Fitting an antibody to a charged face of a peptidase M15A domain

The site on this bacterial target, the peptidase M15A C-terminal domain-containing protein, posed an awkward chemical problem. It lay largely on loops, where lysines, arginines and acidic residues were mixed with exposed backbone and small nonpolar patches. An antibody Fv had to displace water from that surface while offering partners to the polar groups it covered.

Target sequence: MYKYFKESELKNLDPKLCKMLDKARGFASVPFKITSGYRTPEKNKDVGGVKDSSHTQGLAVDLLVRDSTSGGKILLGLAKAGFKRFGFYKDGHIHVDIDKEKPSPCYWIK

Starting Fv: VH: EVQLVESGGGLVQPGGSLRLSCAASGFDFSYSEMHWVRQAPGKGLEWVASIYVNDGFTYYADSVKGRFTISADTSKNTAYLQMNSLRAEDTAVYYCARESDYYQVRLDYWGQGTLVTVSS VL: DIQMTQSPSSLSASVGDRVTITCRASQSVYIYLAWYQQKPGKAPKLLIYSATTLQSGVPSRFSGSRSGTDFTLTISSLQPEDFATYYCQQVKSDLMTFGQGTKVEIK

Modelled complex:
């Protein structure tokens, strides 16, 4: 049970990721809209994800960035909650993951 | 079955006030995102306001900012639009709508609307 | 604010016609665009979300497409029940603006 997220929004996600998202949302004090969470390998390919994507393991989410100020608050909240891997995308979302098999800390821009 | 029922519309003089209600059922209202959308007679749709019910974040169109207040009462599964300092241009049918709680953002369920007429 | 410019404002068509309605965003909204149908005296009904995904129960003659900031709603073979007004809405920002609408009338 999470304070800021319905169970259906967090389906098939790692419990540690979910707990960190809930904390991050609290710190950010702006809404989080999850636009992608768990992906099957097939769905991941359909949306252009990389073969070993953290989304296919339930270790990642994409969050909608609605404007620059709310995006900044989201980022600060995620960092305060302990996220160390960030993807920034020109289509207007922030990716975070807790994938221990990938470089950390890091960010990328696509 | 998701249902949204608006009430509280009516005739009011310029400068007056009304409170609209949107009674919700068939979904988890506490984690919902609720919207008011209006339509002046013979005109298009205009987004008015939204609320994230769980934590009370609110957003307003510039045309109503400072005059309208959106709120929610989770004990009654009801969203409200308090409209103050009403003007003739606020005359419209007011719809409440639910934002989808899944990954893809959309207004998937709408009420039937309640008419507000602002006239001298 | 993100402005949505919808065209045409009205069109006349016959049953069986292919109908195309366009919507242009003033800045990128990515795929966060919805299409609604509204009949007189009724609430809007969601047709398409995420630019191209049909809402459950919407006939397959409706389709949506995206090219950059340009979005298209297509009705492949117009039916009598499709005479209505159609609206696009960007749902990228919290200020979820609508296009001005396109009225589809019987010829």
């Amino acid at each position: 049970m999470y304070k800021y997220f319905k169970e259906s929004e967090l389906k098939n996600l790692d419990p540690k990721l979910c707990k960190m998202l809930d904390k991050a949302r609290g710190f950010a004090s702006v809404p989080f809209k999850i636009t992608s969470g768990y992906r099957t390998p097939e769905k991941n390919k359909d949306v252009g994800g990389v073969k070993d994507s953290s989304h296919t393991q339930g270790l990642a989410v994409d969050l909608l960035v609605r404007d620059s100020t709310s995006g900044g608050k989201i980022l600060l909240g995620l960092a305060k909650a302990g996220f160390k891997r960030f993807g920034f995308y020109k289509d207007g979302h922030i990716h975070v993951d807790i994938d221990k098999e990938k470089p950390s800390p890091c960010y990328w821009i696509k | 079955e998701v249902q949204l029922v608006e009430s509280g519309g009516g005739l009011v003089q310029p400068g007056g006030s009304l409170r609209l209600s949107c009674a919700a059922s068939g979904f988890d209202f506490s984690y919902s995102e609720m919207h008011w959308v209006r339509q002046a007679p013979g005109k298009g749709l205009e987004w008015v306001a939204s609320i994230y019910v769980n934590d009370g974040f609110t957003y307003y169109a510039d045309s109503v900012k400072g005059r309208f207040t959106i709120s929610a009462d989770t004990s009654k599964n009801t969203a409200y639009l308090q409209m103050n300092s009403l003007r003739a241009e606020d005359t419209a049918v007011y719809y409440c709508a639910r934002e989808s709680d899944y990954y893809q953002v959309r207004l998937d369920y709408w009420g039937q609307g309640t008419l507000v007429t602002v006239s001298s | 604010d993100i402005q949505m410019t919808q065209s045409p404002s009205s069109l006349s068509a016959s049953v069986g016609d292919r109908v195309t309605i366009t919507c242009r965003a003033s800045q990128s909204v990515y795929i966060y665009l919805a299409w609604y149908q509204q009949k007189p005296g009724k609430a809007p009904k969601l047709l398409i979300y995420s630019a191209t995904t049909l809402q459950s129960g919407v006939p397959s003659r409706f389709s949506g497409s995206r090219s950059g900031t340009d979005f298209t709603l297509t009705i492949s073979s117009l039916q009598p029940e499709d005479f209505a007004t159609y609206y696009c809405q960007q749902v990228k920002s919290d200020l979820m603006t609508f296009g001005q609408g396109t009225k589809v009338e019987i010829k």

Nothing here was measured: the complexes were predicted, and each effect on binding was computed from the modelled interface. HC and LC mark the antibody's heavy and light chains, with residues numbered sequentially along each chain. Every mutant was made from, and compared with, the best design so far, called the baseline.

1. The first mutant combined HC Y52D and HC S100Q. The tyrosine in CDR-H2 had rested against target P31, while the serine in CDR-H3 only grazed target K33. The pair was predicted to bind far worse and was dropped. No reliable pose emerged, so the new contacts were unknown. Replacing a ring with a small charged group beside proline may have been costly, but the glutamine could also have contributed.

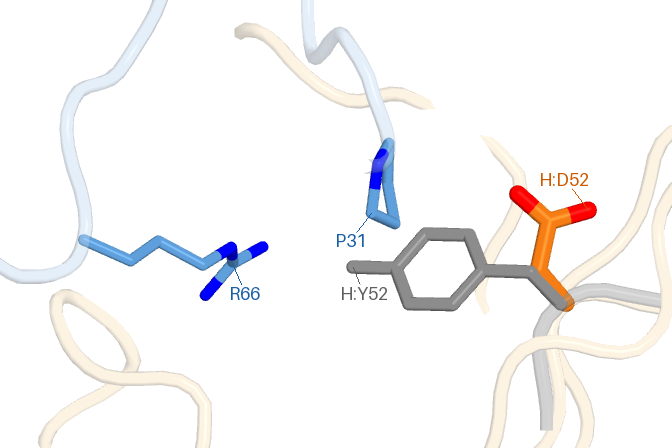
HC Y52D near target P31 and R66, with the mutant laid onto the earlier design's pose; in the close-ups, old side chains are gray, new ones orange and target residues blue. Here and below, any dashes link polar atoms that lie close in one sampled model; some don't hold up in repeat predictions, and the text doesn't count them.

2. HC Y31W changed a CDR-H1 tyrosine that had lain against target Y4, F5 and K6 and hydrogen-bonded to the backbone of target Y2 and K3. This substitution was predicted to boost binding, and it entered the baseline. Tryptophan gave up the hydrogen bonds but kept the same packing partners. Its broader ring probably covered this patch well enough to outweigh the lost bonds, which water could readily replace at an exposed edge.

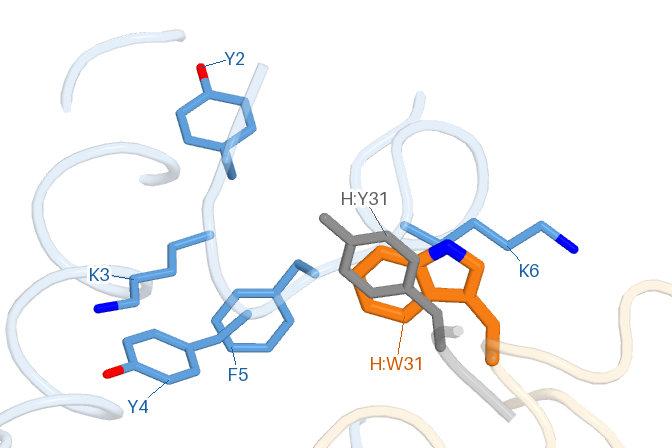
HC Y31W beside target Y2, K3, Y4, F5 and K6.

3. Next came HC F57L with LC Y30F. The CDR-H2 phenylalanine had nestled against target R25, S29, V30 and P31, and the CDR-L1 tyrosine against target D91. Predicted binding fell sharply, and the baseline stood. The model could not place this mutant with confidence. Leucine lacks a flat face to lay against arginine and proline, and phenylalanine lacks a hydroxyl to offer near an aspartate, so either loss might have mattered.

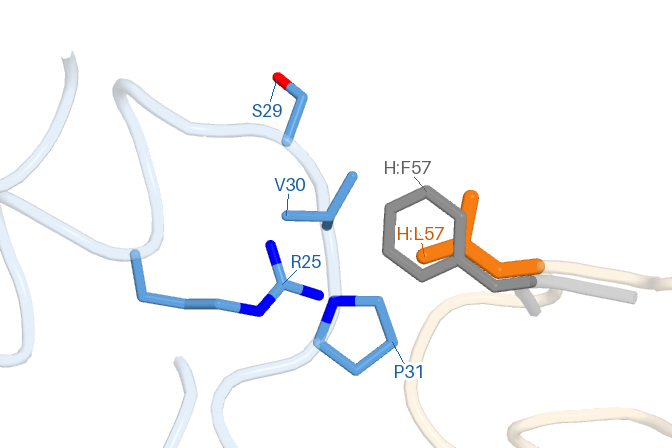
HC F57L with target R25, S29, V30 and P31.

4. HC W31V and HC Y103S were made together. The tryptophan had covered target Y4, F5 and K6; the CDR-H3 tyrosine had stretched along target I34, T35 and S36, its backbone hydrogen-bonded to that of I34. This mutant was predicted to bind much worse and was discarded. Its position on the target was uncertain, plausibly because shrinking both rings removed too much contact surface.

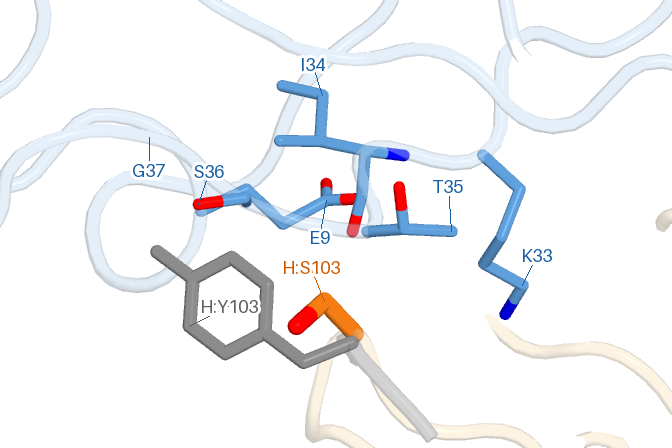
HC Y103S with target E9, K33 and the stretch from I34 to G37.

5. Within CDR-H3, HC Y102W and HC V105Y replaced residues that had touched target E9 and K33, respectively. Together they were predicted to diminish binding, and neither was kept. Yet the tryptophan reached target S8 as well as E9, and the tyrosine met target K33 and I34 and hydrogen-bonded to the I34 backbone. These added contacts did not explain the decline, though the extra bulk may have strained the loop.

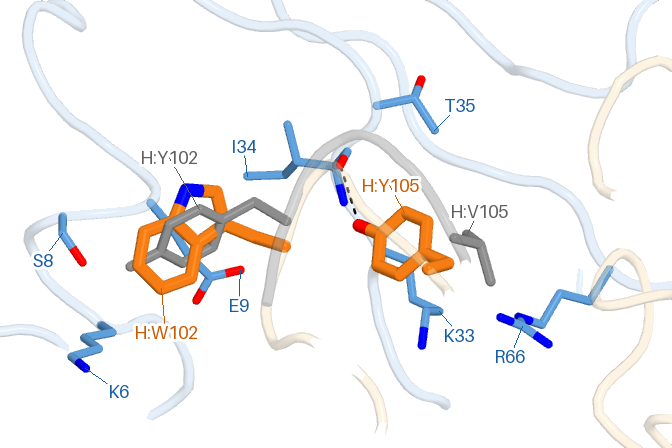
HC V105Y and HC Y102W among target K6, S8, E9, K33, I34, T35 and R66.

6. HC F57L was paired this time with LC K92N. The phenylalanine had covered target R25 and S29 through P31, and the CDR-L3 lysine had donated a hydrogen bond to the backbone of target V65. The result was predicted to bind far worse than the baseline, which remained. There was no trustworthy pose to inspect. Beyond the loss of the ring, asparagine may have been too short to reach the carbonyl that lysine had engaged.

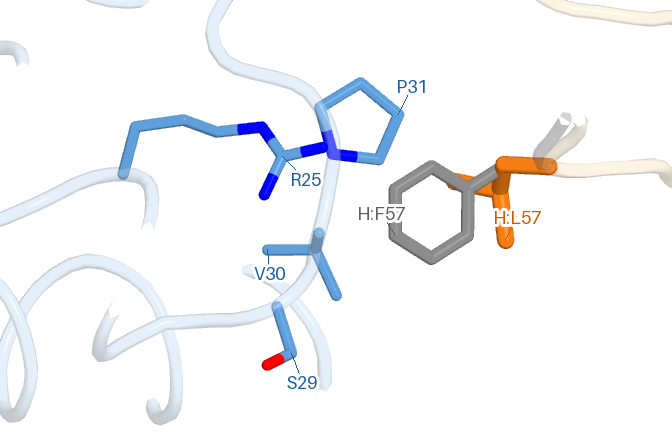
HC F57L near target R25, S29, V30 and P31, with the mutant superposed on the earlier design's pose.

7. HC F57S accompanied HC Y103I. These altered the ring on the target's R25 and P31 patch and the ring running along target I34 to S36. The substitutions were predicted to diminish binding greatly and were set aside. Docking was again uncertain. Serine offers little nonpolar surface, and branched isoleucine is a poor mimic of a flat tyrosine, so both patches may have been left poorly covered.

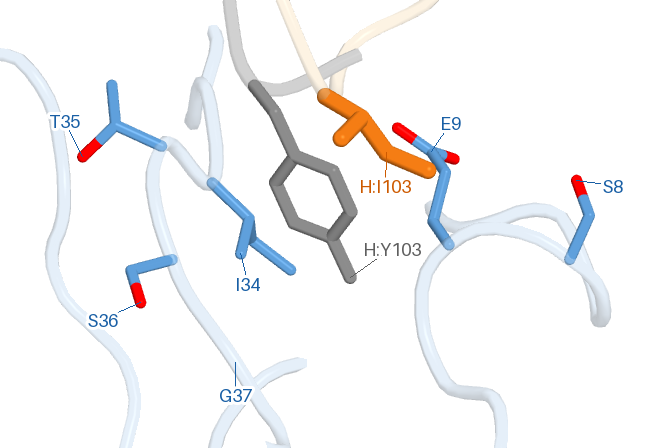
HC Y103I with target S8, E9, I34, T35, S36 and G37.

8. HC F57Y added a hydroxyl to the ring beside target R25, S29, V30 and P31, while LC S93Y enlarged a CDR-L3 residue whose backbone had hydrogen-bonded to target R66. Much worse binding was predicted, so the baseline was unchanged. Without a dependable pose, the cause stayed open. The hydroxyl might have fitted badly, or the new light-chain ring might have pushed its loop away from the arginine.

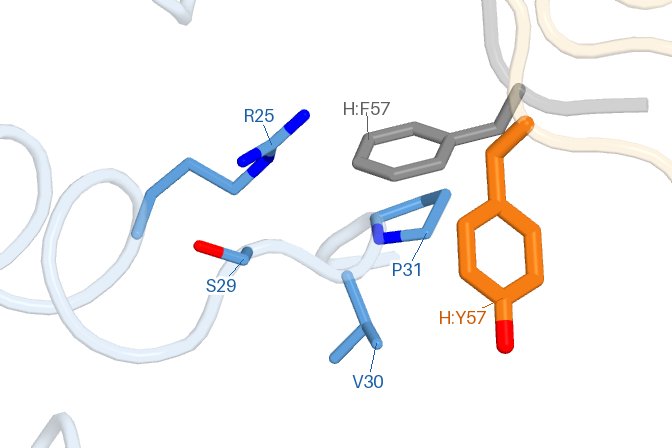
HC F57Y against target R25, S29, V30 and P31.

9. HC S100T and LC K92E changed the serine at the fringe of target K33 and the lysine bonded to the target V65 backbone. This combination was predicted to bind far worse and went no further. No convincing complex was found. Glutamate cannot donate the lysine's hydrogen bond and would bring negative charge near target D91, a plausible explanation, although threonine's effect was not separated out.

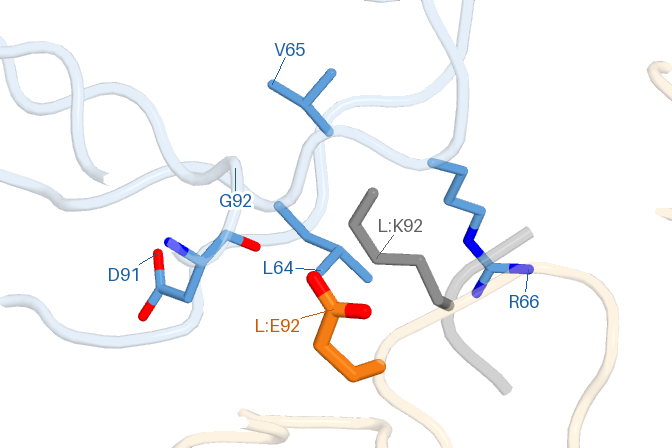
LC K92E with target L64, V65, R66, D91 and G92.

10. LC Y32A was combined with LC S93T. The CDR-L1 tyrosine had leaned on target T35 and L64, and the serine had held target R66 through its backbone. The pair was predicted to diminish binding severely and was rejected. The binding mode was left unresolved. Alanine would probably have opened a gap over the leucine, and threonine's branch could have disturbed the neighboring loop.

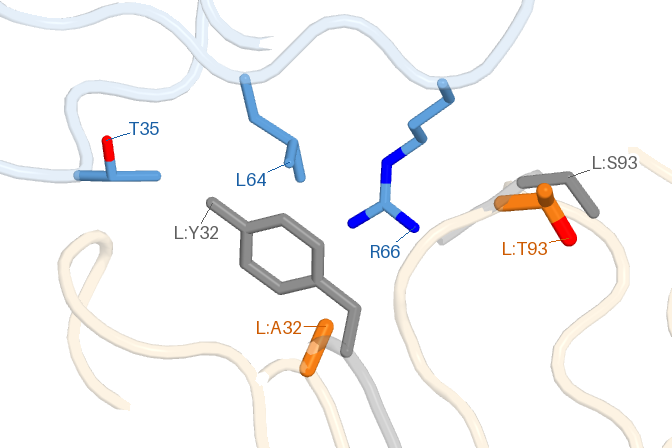
LC Y32A and LC S93T beside target T35, L64 and R66.

11. HC E99N altered a CDR-H3 glutamate that had formed salt bridges with target K33 and R66. The mutant was predicted to bind worse, and glutamate stayed. Asparagine made only glancing contact with K33, and the salt bridges were gone. Because this substitution stood alone, it suggested that the basic pair favored a negative charge with enough reach to meet it.

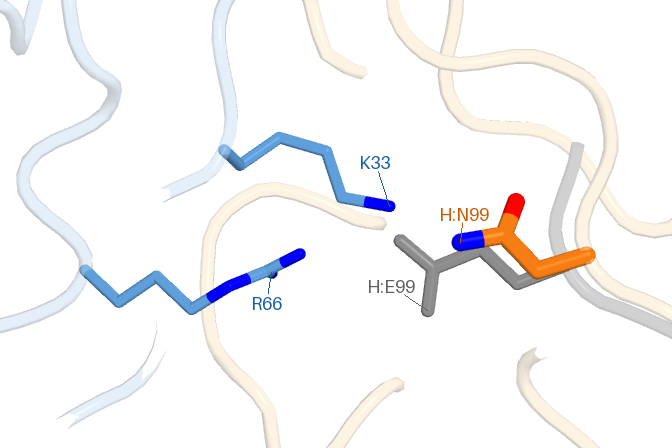
HC E99N near target K33 and R66.

12. HC D101E came with LC D94Y. The CDR-H3 aspartate had by now only brushed target K6, whereas the CDR-L3 aspartate had lain against target R66 in a salt bridge. This mutant was predicted to bind far better and became the baseline. The glutamate still scarcely met K6, but the tyrosine spread across target R66, D67 and S70. Broader packing may have repaid the lost salt bridge, and the substitution removed a negative charge that had sat near target D67 in the starting design. The contacts pointed toward the tyrosine, but neither substitution was tested alone.

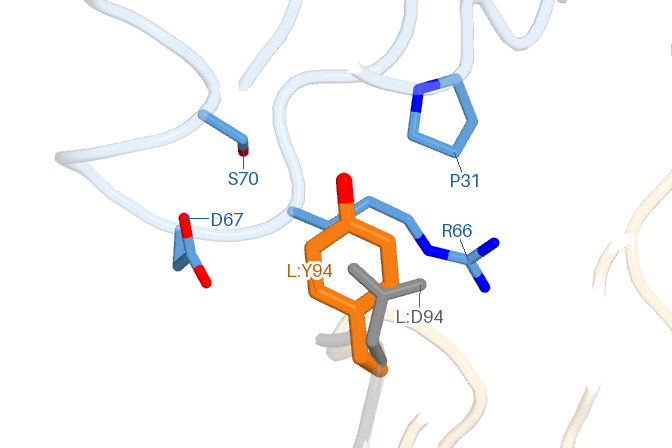
LC D94Y with target P31, R66, D67 and S70.

13. HC V105I was joined by LC M96Y. The valine had made only faint contact with target K33, L64 and R66, as had the CDR-L3 methionine with R66. The two were predicted to boost binding, and both were carried forward. Isoleucine settled against K33, while the tyrosine both pressed on R66 and hydrogen-bonded to it. Elsewhere, HC Y52 lost a hydrogen bond to target R66, the LC S93 backbone regained one, and LC Y94 formed one with target S70. A snugger fit around the basic pair probably helped, though the credit could not be divided.

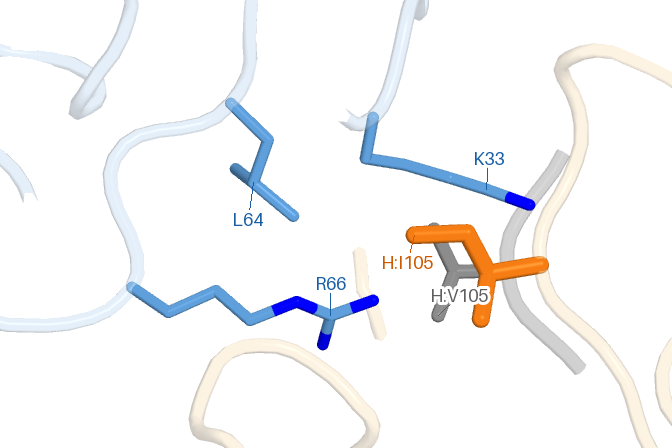
HC V105I among target K33, L64 and R66.

14. HC W31L and LC V91Y replaced the ring on target Y4, F5 and K6 and a CDR-L3 valine whose backbone had hydrogen-bonded to target R66. The baseline was retained, as this mutant was predicted to bind much worse. Its pose was too uncertain to interpret. Leucine may have covered less of the target's N-terminal patch, or tyrosine may have crowded the surroundings of R66.

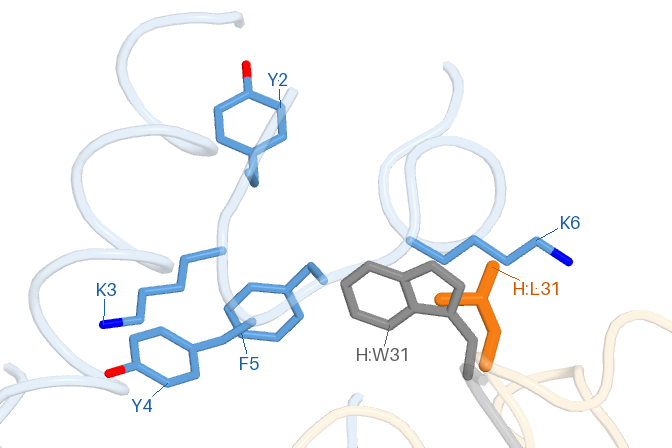
HC W31L beside target Y2 through K6, with the mutant overlaid on the earlier design's pose.

15. HC I105T was made with LC S93H. Isoleucine had rested on target K33, and the serine backbone had bonded to target R66. These substitutions were predicted to diminish binding and were not adopted. Threonine hardly reached K33, while the histidine made a hydrogen bond to the backbone of R66. Weaker packing on the lysine's hydrocarbon stem was a possible cause, as was the altered grip on the arginine.

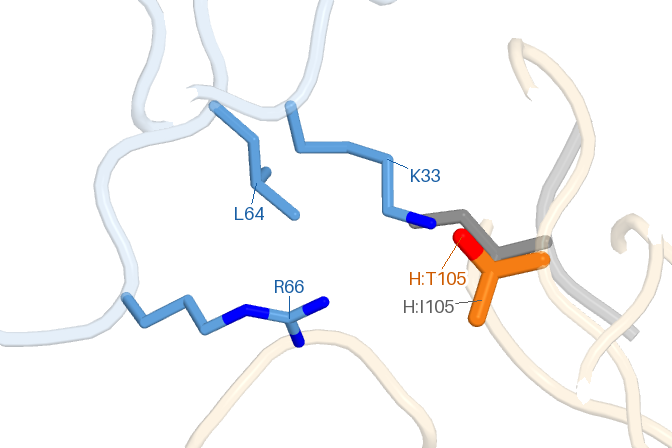
HC I105T with target K33, L64 and R66.

The best design overall was mutant 13, carrying HC Y31W, D101E and V105I with LC D94Y and M96Y. It had a confidently modelled interface and was predicted to bind far better than the starting Fv.

Final Fv: VH: EVQLVESGGGLVQPGGSLRLSCAASGFDFSWSEMHWVRQAPGKGLEWVASIYVNDGFTYYADSVKGRFTISADTSKNTAYLQMNSLRAEDTAVYYCARESEYYQIRLDYWGQGTLVTVSS VL: DIQMTQSPSSLSASVGDRVTITCRASQSVYIYLAWYQQKPGKAPKLLIYSATTLQSGVPSRFSGSRSGTDFTLTISSLQPEDFATYYCQQVKSYLYTFGQGTKVEIK

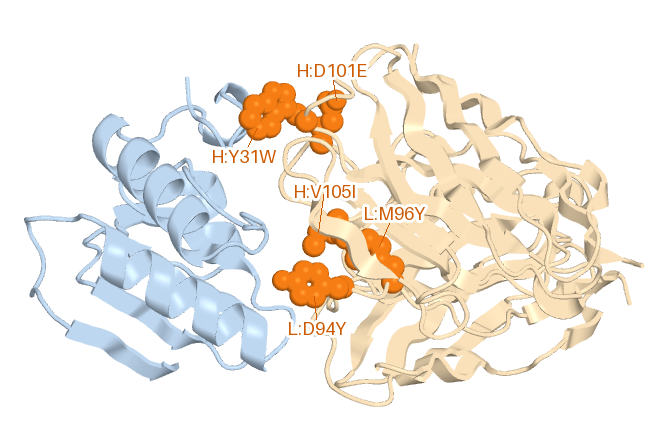
The whole final complex, with the target pale blue, the binder pale orange and side chains that differ from the start as orange spheres.

At the center of this site, the predictions favored surrounding target K33 and R66. The lysine was suited by an acid at HC 99 and a moderately sized nonpolar side chain at HC 105. The arginine was held by the backbone of LC 91 to 93 and by tyrosines at LC 94 and 96, with LC K92 also reaching the target V65 backbone.

Around that center, the favored design used aromatic rings: HC W31 on target Y4 to K6, HC F57 on target R25 and P31, HC Y103 along target I34 to G37, and LC Y32 on target T35 and L64. Acids at HC 28 and 55 paired with target K6 and R25, though neither was varied.

The predictions argued against replacing HC E99 with a shorter, neutral residue. More tentatively, since these substitutions came in pairs, they disfavored shrinking the aromatic contacts, replacing LC K92 or S93, and adding large rings at HC 105 or LC 91. Close coverage of the target with well-placed charges appeared to matter more than retaining every polar bond.